# Nanobody mutations against the helical surface of Malassezia new16

Cytochrome c oxidase subunit 6B-like protein new16, from Malassezia, posed a problem of mixed chemistry. Its largely helical site set aromatic rings among acids, bases and amides, so a nanobody had to cover the greasy surface while replacing the water stripped from polar groups. All structures and changes in binding described here were computed predictions, not experimental observations.

Target sequence: MSTSAPTRLNRQRCWDNRDAYYACLSKHNILSPPGTDMTGIKGPLGAGSFAEPRRSEAERAQHAAQERSNDPCMRERDAYEGSCAQSWIEYFNKRRVLEERQNKYFADAEARAMRR

Starting nanobody: QVQLVETGGGLVQPGGSLRLSCTASGYTFSSYPMNWVRQAPGKGLEWLSGISGRGLVTYYVDSVKGRFTISRDNAKNTLYLQMNSLQPDDTAVYFCARQTEITGGVITESYWGQGTQVTVSS

Modelled complex:
């Protein structure tokens, strides 16, 4: 009967649900949360092997909708999206991908720096 | 058990400088990249800068490049953000965050501090 949205005041609940969703994604070997658009990322984290396929805005929207419909972790996603502010969801989903890219970038760059 | 505590925020005039500190405990500080992130009033989170575990590599968002400097002292388990040429747009809560660890292909939880307020006002 109650359809109340989770409050933004429950920061810990948002993070717990995010972690549950991300754990489910990891269990399925999914890095990028379905529906996440990484288009336009600048610098080395958006270039080379990280570069996104070129798509129109309409194509990106259609692709995102299809990915979301095929998400094997929908239950966890619904809890996550219901407990977090939308701007935080967008930030976290992109950071999940960017942190993986950043880990690789730092590891490669430090190895080169140590060799001189 | 992991704790991150930011300090050094405050009120400063435009053009001024501040140095933020983030003291880490509960983990091997030098093994993890660290980030600074901010949230301006009424806005979403903005990632600002990252630094590798050994401190050899840094990376910045364009809007702060040249004005902000990230550094770390691994002997003191402390991360720093030197902020120069501050403008009203830099008003925000600033968080330090440990970068997510990847273990066996599984991305682990990231950890954040409580934040420190920076206010740039004439």
């Amino acid at each position: 009967m109650s359809t109340s949205a989770p409050t933004r005041l429950n920061r810990q609940r948002c993070w717990d649900n995010r972690d549950a969703y991300y754990a489910c994604l990891s269990k399925h070997n999914i890095l990028s949360p379905p529906g996440t658009d990484m288009t336009g990322i600048k610098g080395p984290l958006g270039a080379g092997s990280f570069a996104e396929p070129r798509r129109s805005e309409a194509e990106r929207a259609q692709h995102a909708a299809q990915e979301r419909s095929n998400d094997p972790c929908m239950r966890e996603r619904d809890a996550y999206e219901g407990s977090c502010a939308q701007s935080w969801i967008e930030y976290f989903n992109k950071r999940r991908v960017l942190e993986e890219r950043q880990n690789k970038y730092f590891a490669d760059a430090e190895a080169r720096a140590m060799r001189r | 058990q992991v704790q991150l505590v930011e300090t050094g925020g405050g009120l400063v005039q435009p053009g001024g400088s501040l140095r933020l500190s983030c003291t880490a405990s509960g983990y091997t500080f030098s093994s993890y990249p660290m980030n600074w992130v901010r949230q301006a009033p009424g806005k979403g989170l903005e990632w600002l800068s990252g630094i590798s575990g050994r401190g050899l590599v840094t990376y910045y968002v364009d809007s702060v490049k040249g004005r902000f400097t990230i550094s770390r002292d691994n002997a003191k388990n402390t991360l720093y953000l030197q902020m120069n040429s501050l403008q009203p747009d830099d008003t925000a809560v600033y968080f330090c965050a440990r970068q997510t660890e990847i273990t066996g292909g599984v991305i682990t939880e990231s950890y954040w501090g409580q934040g420190t307020q920076v206010t740039v006002s004439s």

Numbering runs sequentially along each chain rather than by an antibody scheme. Each mutant was made from the current lead, initially the starting nanobody, and compared with it.

## N35W, G53E and I102V

The N35W, G53E, I102V mutant was far less likely to bind, by the model. Binder N35 had hydrogen-bonded to target Q102, G53 had grazed target E110, and I102 had rested against target E100 and N103. No reliable pose emerged, so a lost hydrogen bond and repulsion between glutamates were only possible explanations.

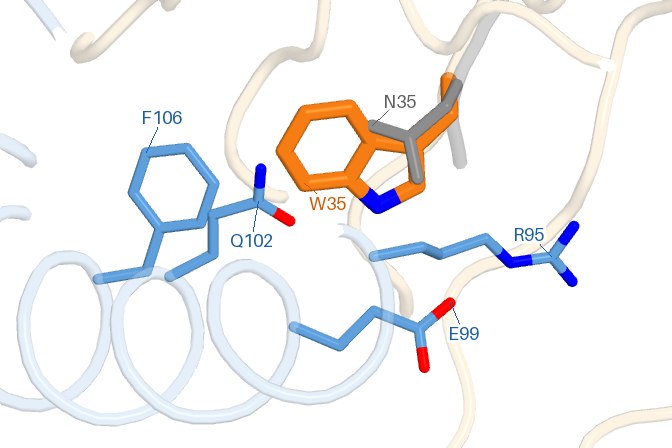
N35W beside target R95, E99, Q102 and F106, with the old side chain gray, the new one orange and target residues blue. In every panel, a dashed line is a polar contact in that particular model; some don't hold up in repeat predictions, and the text doesn't count them.

## S52R, I102V and I107L

Together, S52R, I102V and I107L were expected to give a weaker binder. Binder S52 had fitted against target F106 and E110, hydrogen-bonding to the latter, while I107 had only brushed target S26 and R96. Arginine may have crowded the serine's niche, but the mutant could not be placed with confidence.

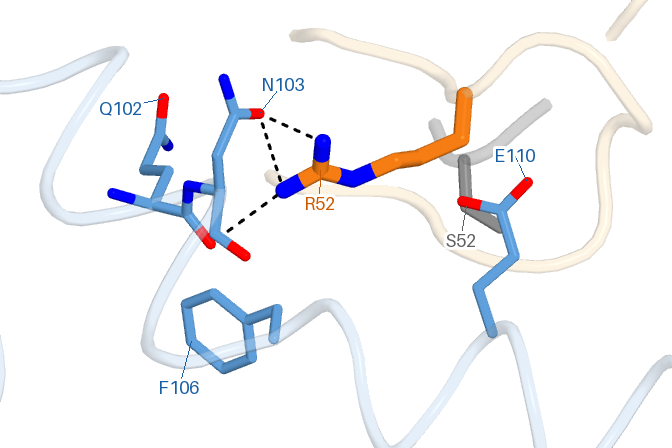
S52R with target Q102, N103, F106 and E110.

## I51Y, G55R and Y59F

The model made binding much less likely with I51Y, G55R and Y59F. Binder I51 and G55 had made glancing contact with target F106 and E110, respectively. Binder Y59 had lain against target P44 and L45 and hydrogen-bonded to the target K42 backbone. Phenylalanine lacks tyrosine's hydroxyl, but without a dependable pose the loss could not be assigned.

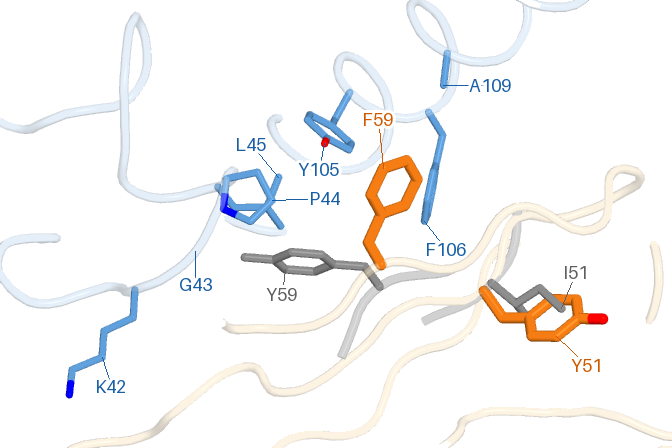
Y59F and I51Y with target K42, P44, L45 and F106.

## V57L, Y59L and S110R

With V57L, Y59L and S110R, the nanobody was about as likely to bind as before, by the model, and the current lead stayed. Binder L59 gave up the bond to target K42 but reached target Q102, Y105 and F106, and binder G105 gained a backbone bond to target S26. Meanwhile, CDR2 lost part of its hold on target E110, and binder R110 approached the similarly charged target R18. Gains and losses may have cancelled.

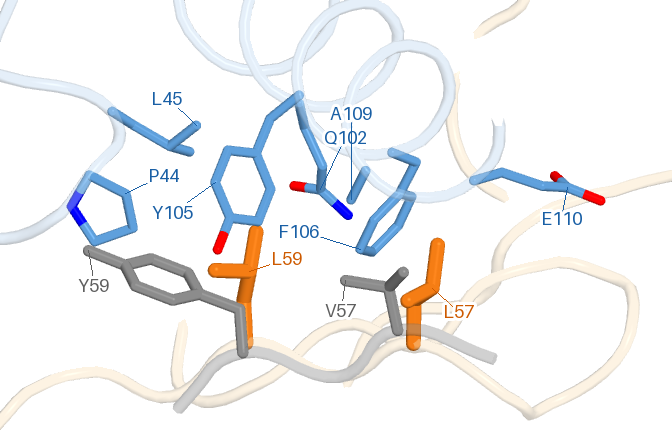
Y59L and V57L with target P44, L45, Y105, F106 and A109.

## S52L

S52L alone was expected to weaken binding. The pose was uncertain, but leucine's side chain could not replace serine's hydrogen bond to target E110, and its bulk probably fitted poorly beside target F106.

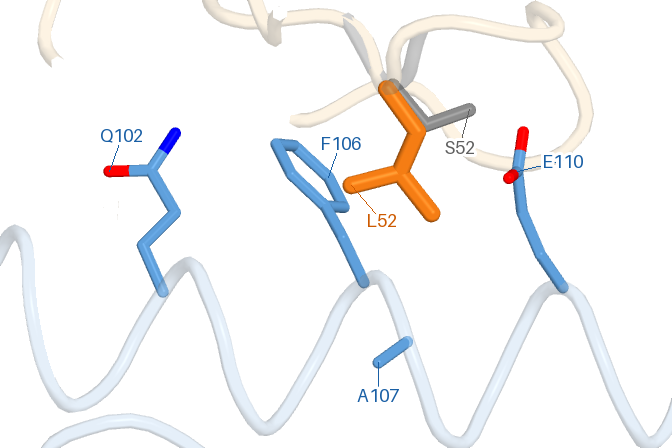
S52L laid onto the current lead's pose, near target F106 and E110.

## S52F, L56R and V57S

A weaker binder was also predicted for S52F, L56R and V57S. All three original residues had touched target E110, and binder V57 had covered target F106 and A109 as well. No trustworthy complex resulted, though crowding at binder position 52 and lost hydrophobic surface at 57 were both plausible.

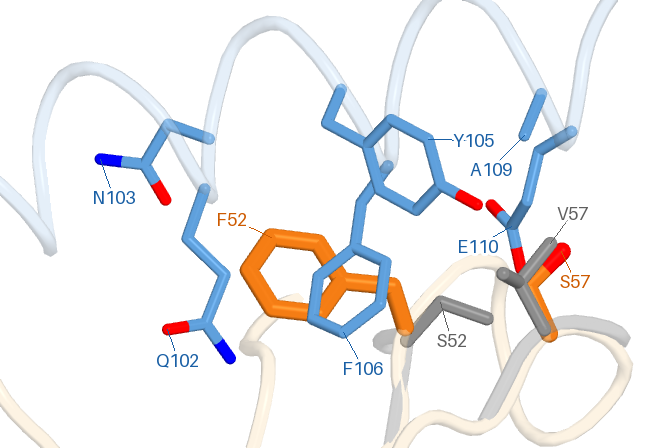
S52F and V57S laid onto the current lead's pose, with target F106, A109 and E110.

## Q99N

Q99N made the nanobody far more likely to bind, by the model, and this mutant became the current lead. Shorter by one methylene, binder N99 kept the hydrogen bonds to target Q102 and N103 and still touched target E99, although it no longer bonded to that residue's backbone.

Elsewhere, binder Q39 met target W88, the binder G55 backbone bonded to target E110, and binder E109 escaped the like charge of target D19. The shorter amide apparently let the whole nanobody settle more comfortably.

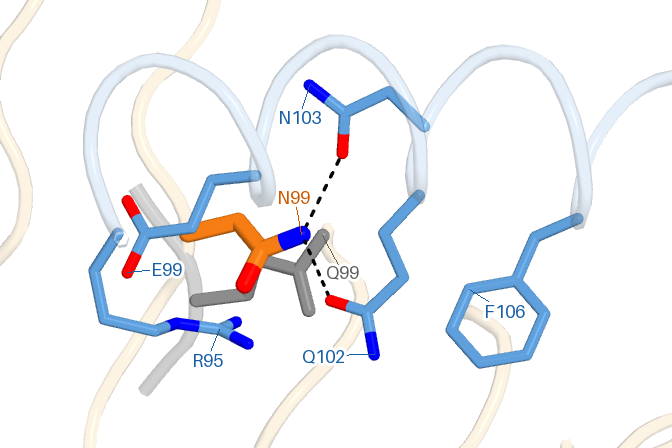
Q99N among target R95, E99, Q102 and N103.

## E109D

E109D was expected to produce a much weaker binder. In the current lead, binder E109 lay against target Y22, hydrogen-bonded to target S26 and formed a salt bridge with target R96. Aspartate lost these partners and sat near the acidic target D19, and the recent gains at binder Q39 and G55 disappeared. The charge evidently needed glutamate's reach.

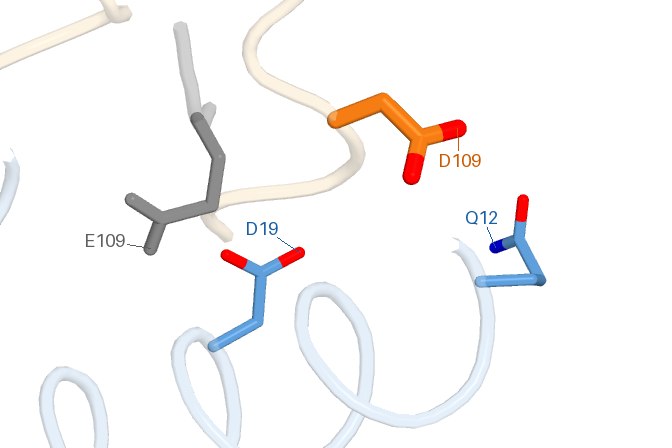
E109D near target Q12 and D19, with the old binder laid onto the new pose.

## G53D, L56D and G105K

Combining G53D, L56D and G105K sharply lowered the modelled likelihood of binding. Binder L56 had leaned on target E110 and M114, whereas both glycines had made little contact. Two new carboxylates near target E110 suggested repulsion, although there was no credible pose to confirm it.

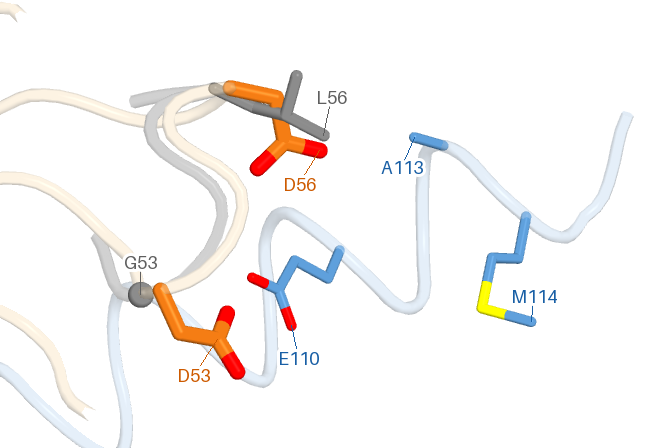
L56D and G53D with target E110, A113 and M114.

## I107L

I107L left the predicted chance of binding essentially unchanged and was not kept. Binder I107 had nestled against target S26, L31 and R96, yet leucine made no persistent contact. The contacts did not explain why this cost so little.

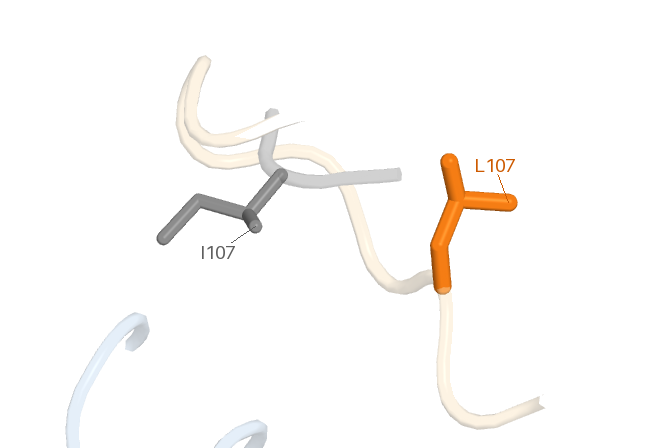
I107L with the old binder laid onto the new pose and no target residue close enough to draw.

## S52W, I107T and E109F

The mutant carrying S52W, I107T and E109F was expected to bind far more weakly. Its placement was unresolved, but it had lost both the serine that bonded to target E110 and the glutamate that paired with target R96. Either loss could have mattered, as could the more polar residue at binder position 107.

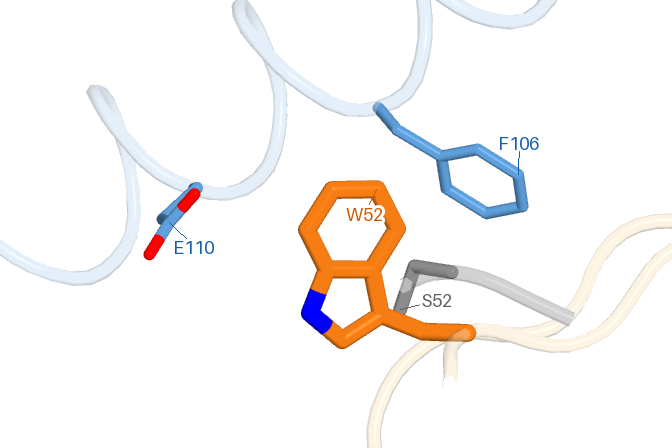
S52W beside target F106 and E110.

## S110R

On its own, S110R made binding less likely, by the model. Binder S110 had scarcely reached target R18 and E99. Arginine lay against target W15 and formed a salt bridge with target D16, while binder L56 gained contact with target A113. These seemingly favorable contacts did not account for the decline.

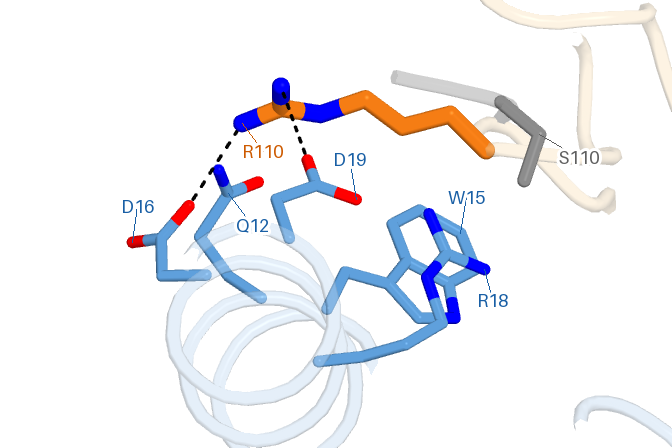
S110R near target W15, D16 and R18, with the old binder laid onto the new pose.

## G50V, I51Y and E109L

Much weaker binding was predicted for G50V, I51Y and E109L. Binder G50 and I51 had only skimmed target F106, and no convincing pose showed where their larger replacements went. Leucine could not keep the salt bridge to target R96, a likely contributor given the E109D result.

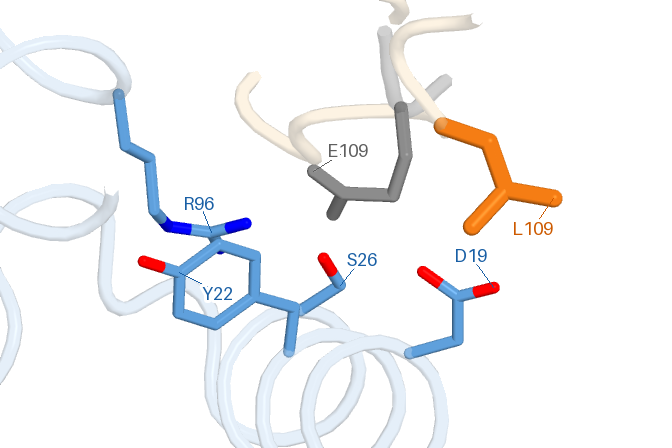
E109L laid onto the current lead's pose, with target D19, Y22, S26 and R96.

## N99Y

N99Y left the nanobody far less likely to bind, by the model. Asparagine had bridged target Q102 and N103, whereas the tyrosine mutant found no well-defined orientation. Since glutamine had also fared worse, this position seemed to favor a compact amide.

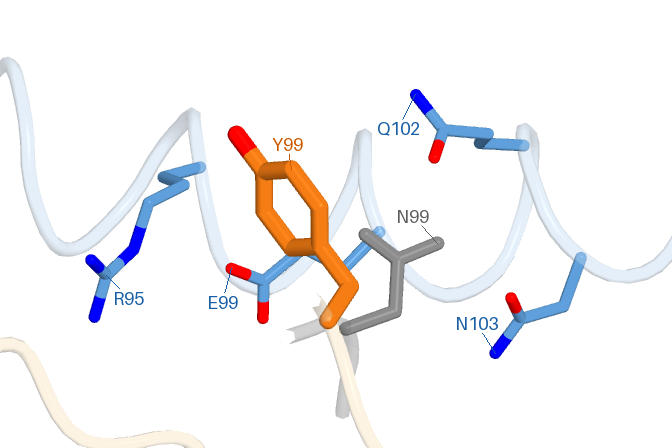
N99Y with target R95, E99, Q102 and N103.

## S52R

By itself, S52R was expected to give a far weaker binder. Arginine still touched target F106 and E110 and even formed a salt bridge with the latter. However, the nanobody shifted, separating binder P33 from target F106 and breaking the bond from binder N99 to target Q102. Making room apparently cost more than the charge pair returned.

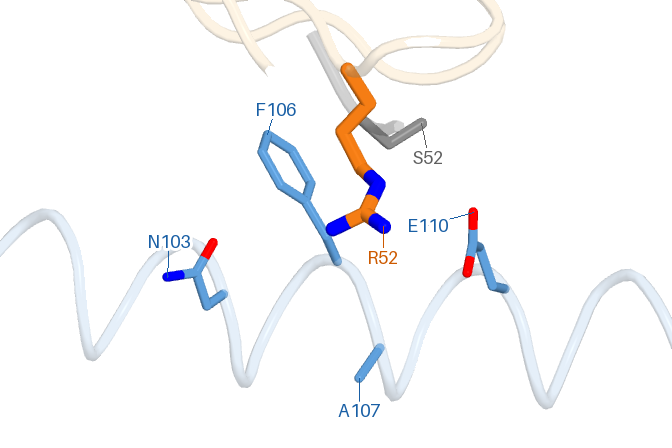
S52R with target N103, F106, A107 and E110.

## G55F

The modelled chance of binding fell steeply with G55F. The ring reached target E110, A113 and M114, but the backbone bonds from binder positions 55 and 54 to target E110 were lost. Glycine tolerates unusual backbone angles and may have let the loop turn around that carboxylate.

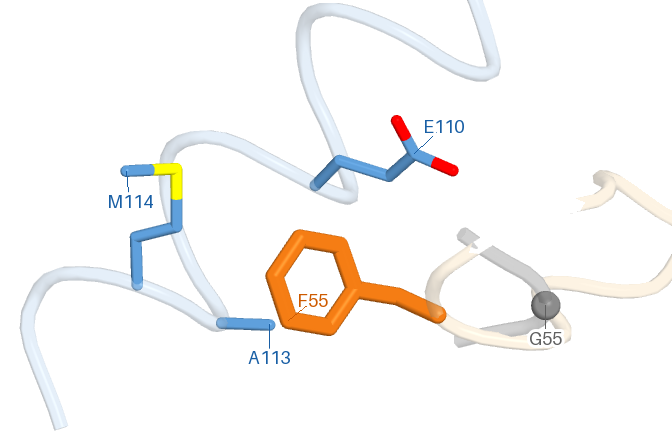
G55F beside target E110, A113 and M114.

## R54L, Y59L and G105K

The R54L, Y59L, G105K mutant was expected to be a stronger binder and became the current lead. Binder Y59 had by then rested only on target L45, whereas leucine also met target P44, Y105 and F106. Binder L54 lost target M114 but kept its backbone bond to target E110, binder V57 left that glutamate, and binder K105 found no lasting partner. Better hydrophobic fit at position 59 was a plausible cause, but no mutant isolated it.

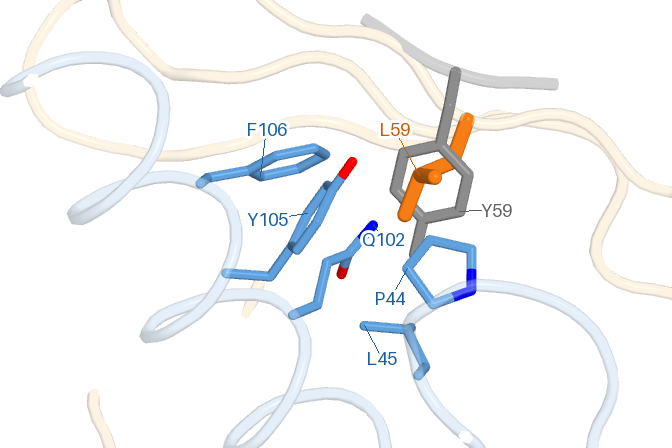
Y59L among target P44, L45, Y105 and F106.

## G53R, G55N and L59W

With G53R, G55N and L59W, the model judged binding far less likely. Binder R53 hardly engaged target E110, and binder N55 lost the backbone bond to it. Tryptophan touched target G43 and P44 but abandoned target L45, Y105 and F106, while binder E109 again neared target D19. A new backbone bond from binder S110 to target R18 apparently could not compensate.

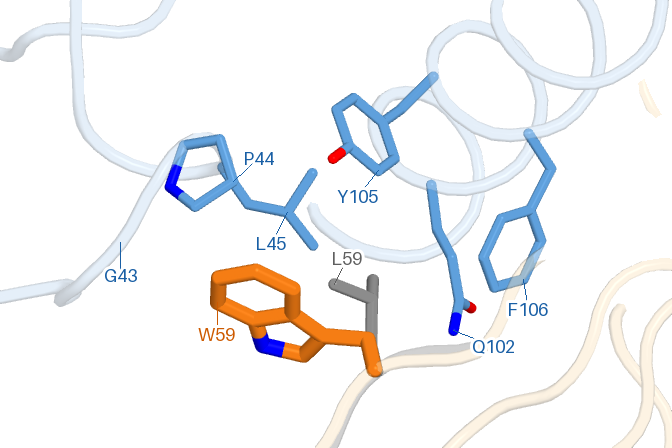
L59W with target G43, P44, L45, Y105 and F106.

## Q99N, R54L, Y59L and G105K together

The best design carried Q99N, R54L, Y59L and G105K. It was far more likely to bind than the start, by the model, though its interface was predicted with only moderate confidence.

Final nanobody: QVQLVETGGGLVQPGGSLRLSCTASGYTFSSYPMNWVRQAPGKGLEWLSGISGLGLVTLYVDSVKGRFTISRDNAKNTLYLQMNSLQPDDTAVYFCARNTEITGKVITESYWGQGTQVTVSS

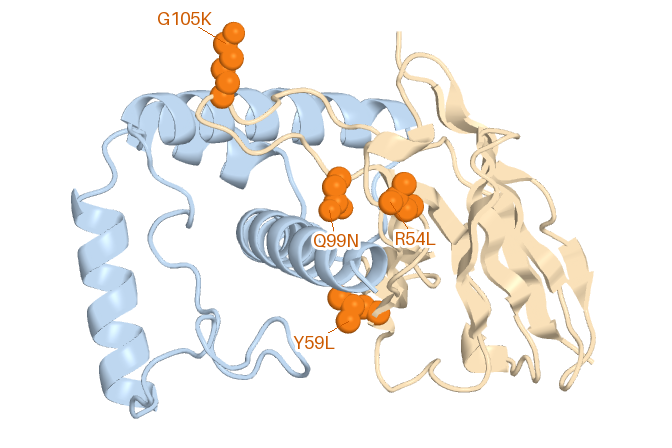
The whole final complex, with the target pale blue, the binder pale orange and side chains that differ from the start as orange spheres.

The predictions favored hydrophobic cover for the target's aromatics: binder V37, L45, W47 and W112 around target Y91, and binder P33, V57 and L59 around target F106. Between these patches, they favored a short amide at binder position 99 for target Q102 and N103, alongside hydrogen bonds from binder N35 and T100. Target E110 was best held by binder S52 and the backbone of positions 54 to 56, with glycine at 55. Glutamate was preferred at binder position 109, although its salt bridge was not among the final contacts.

The changes to avoid, by these predictions, were bulk at binder positions 52, 55 and 99, a shorter acid at 109, arginine at 110 and probably new acids near target E110. An added salt bridge or aromatic contact did not pay when it displaced the existing hydrogen bonds.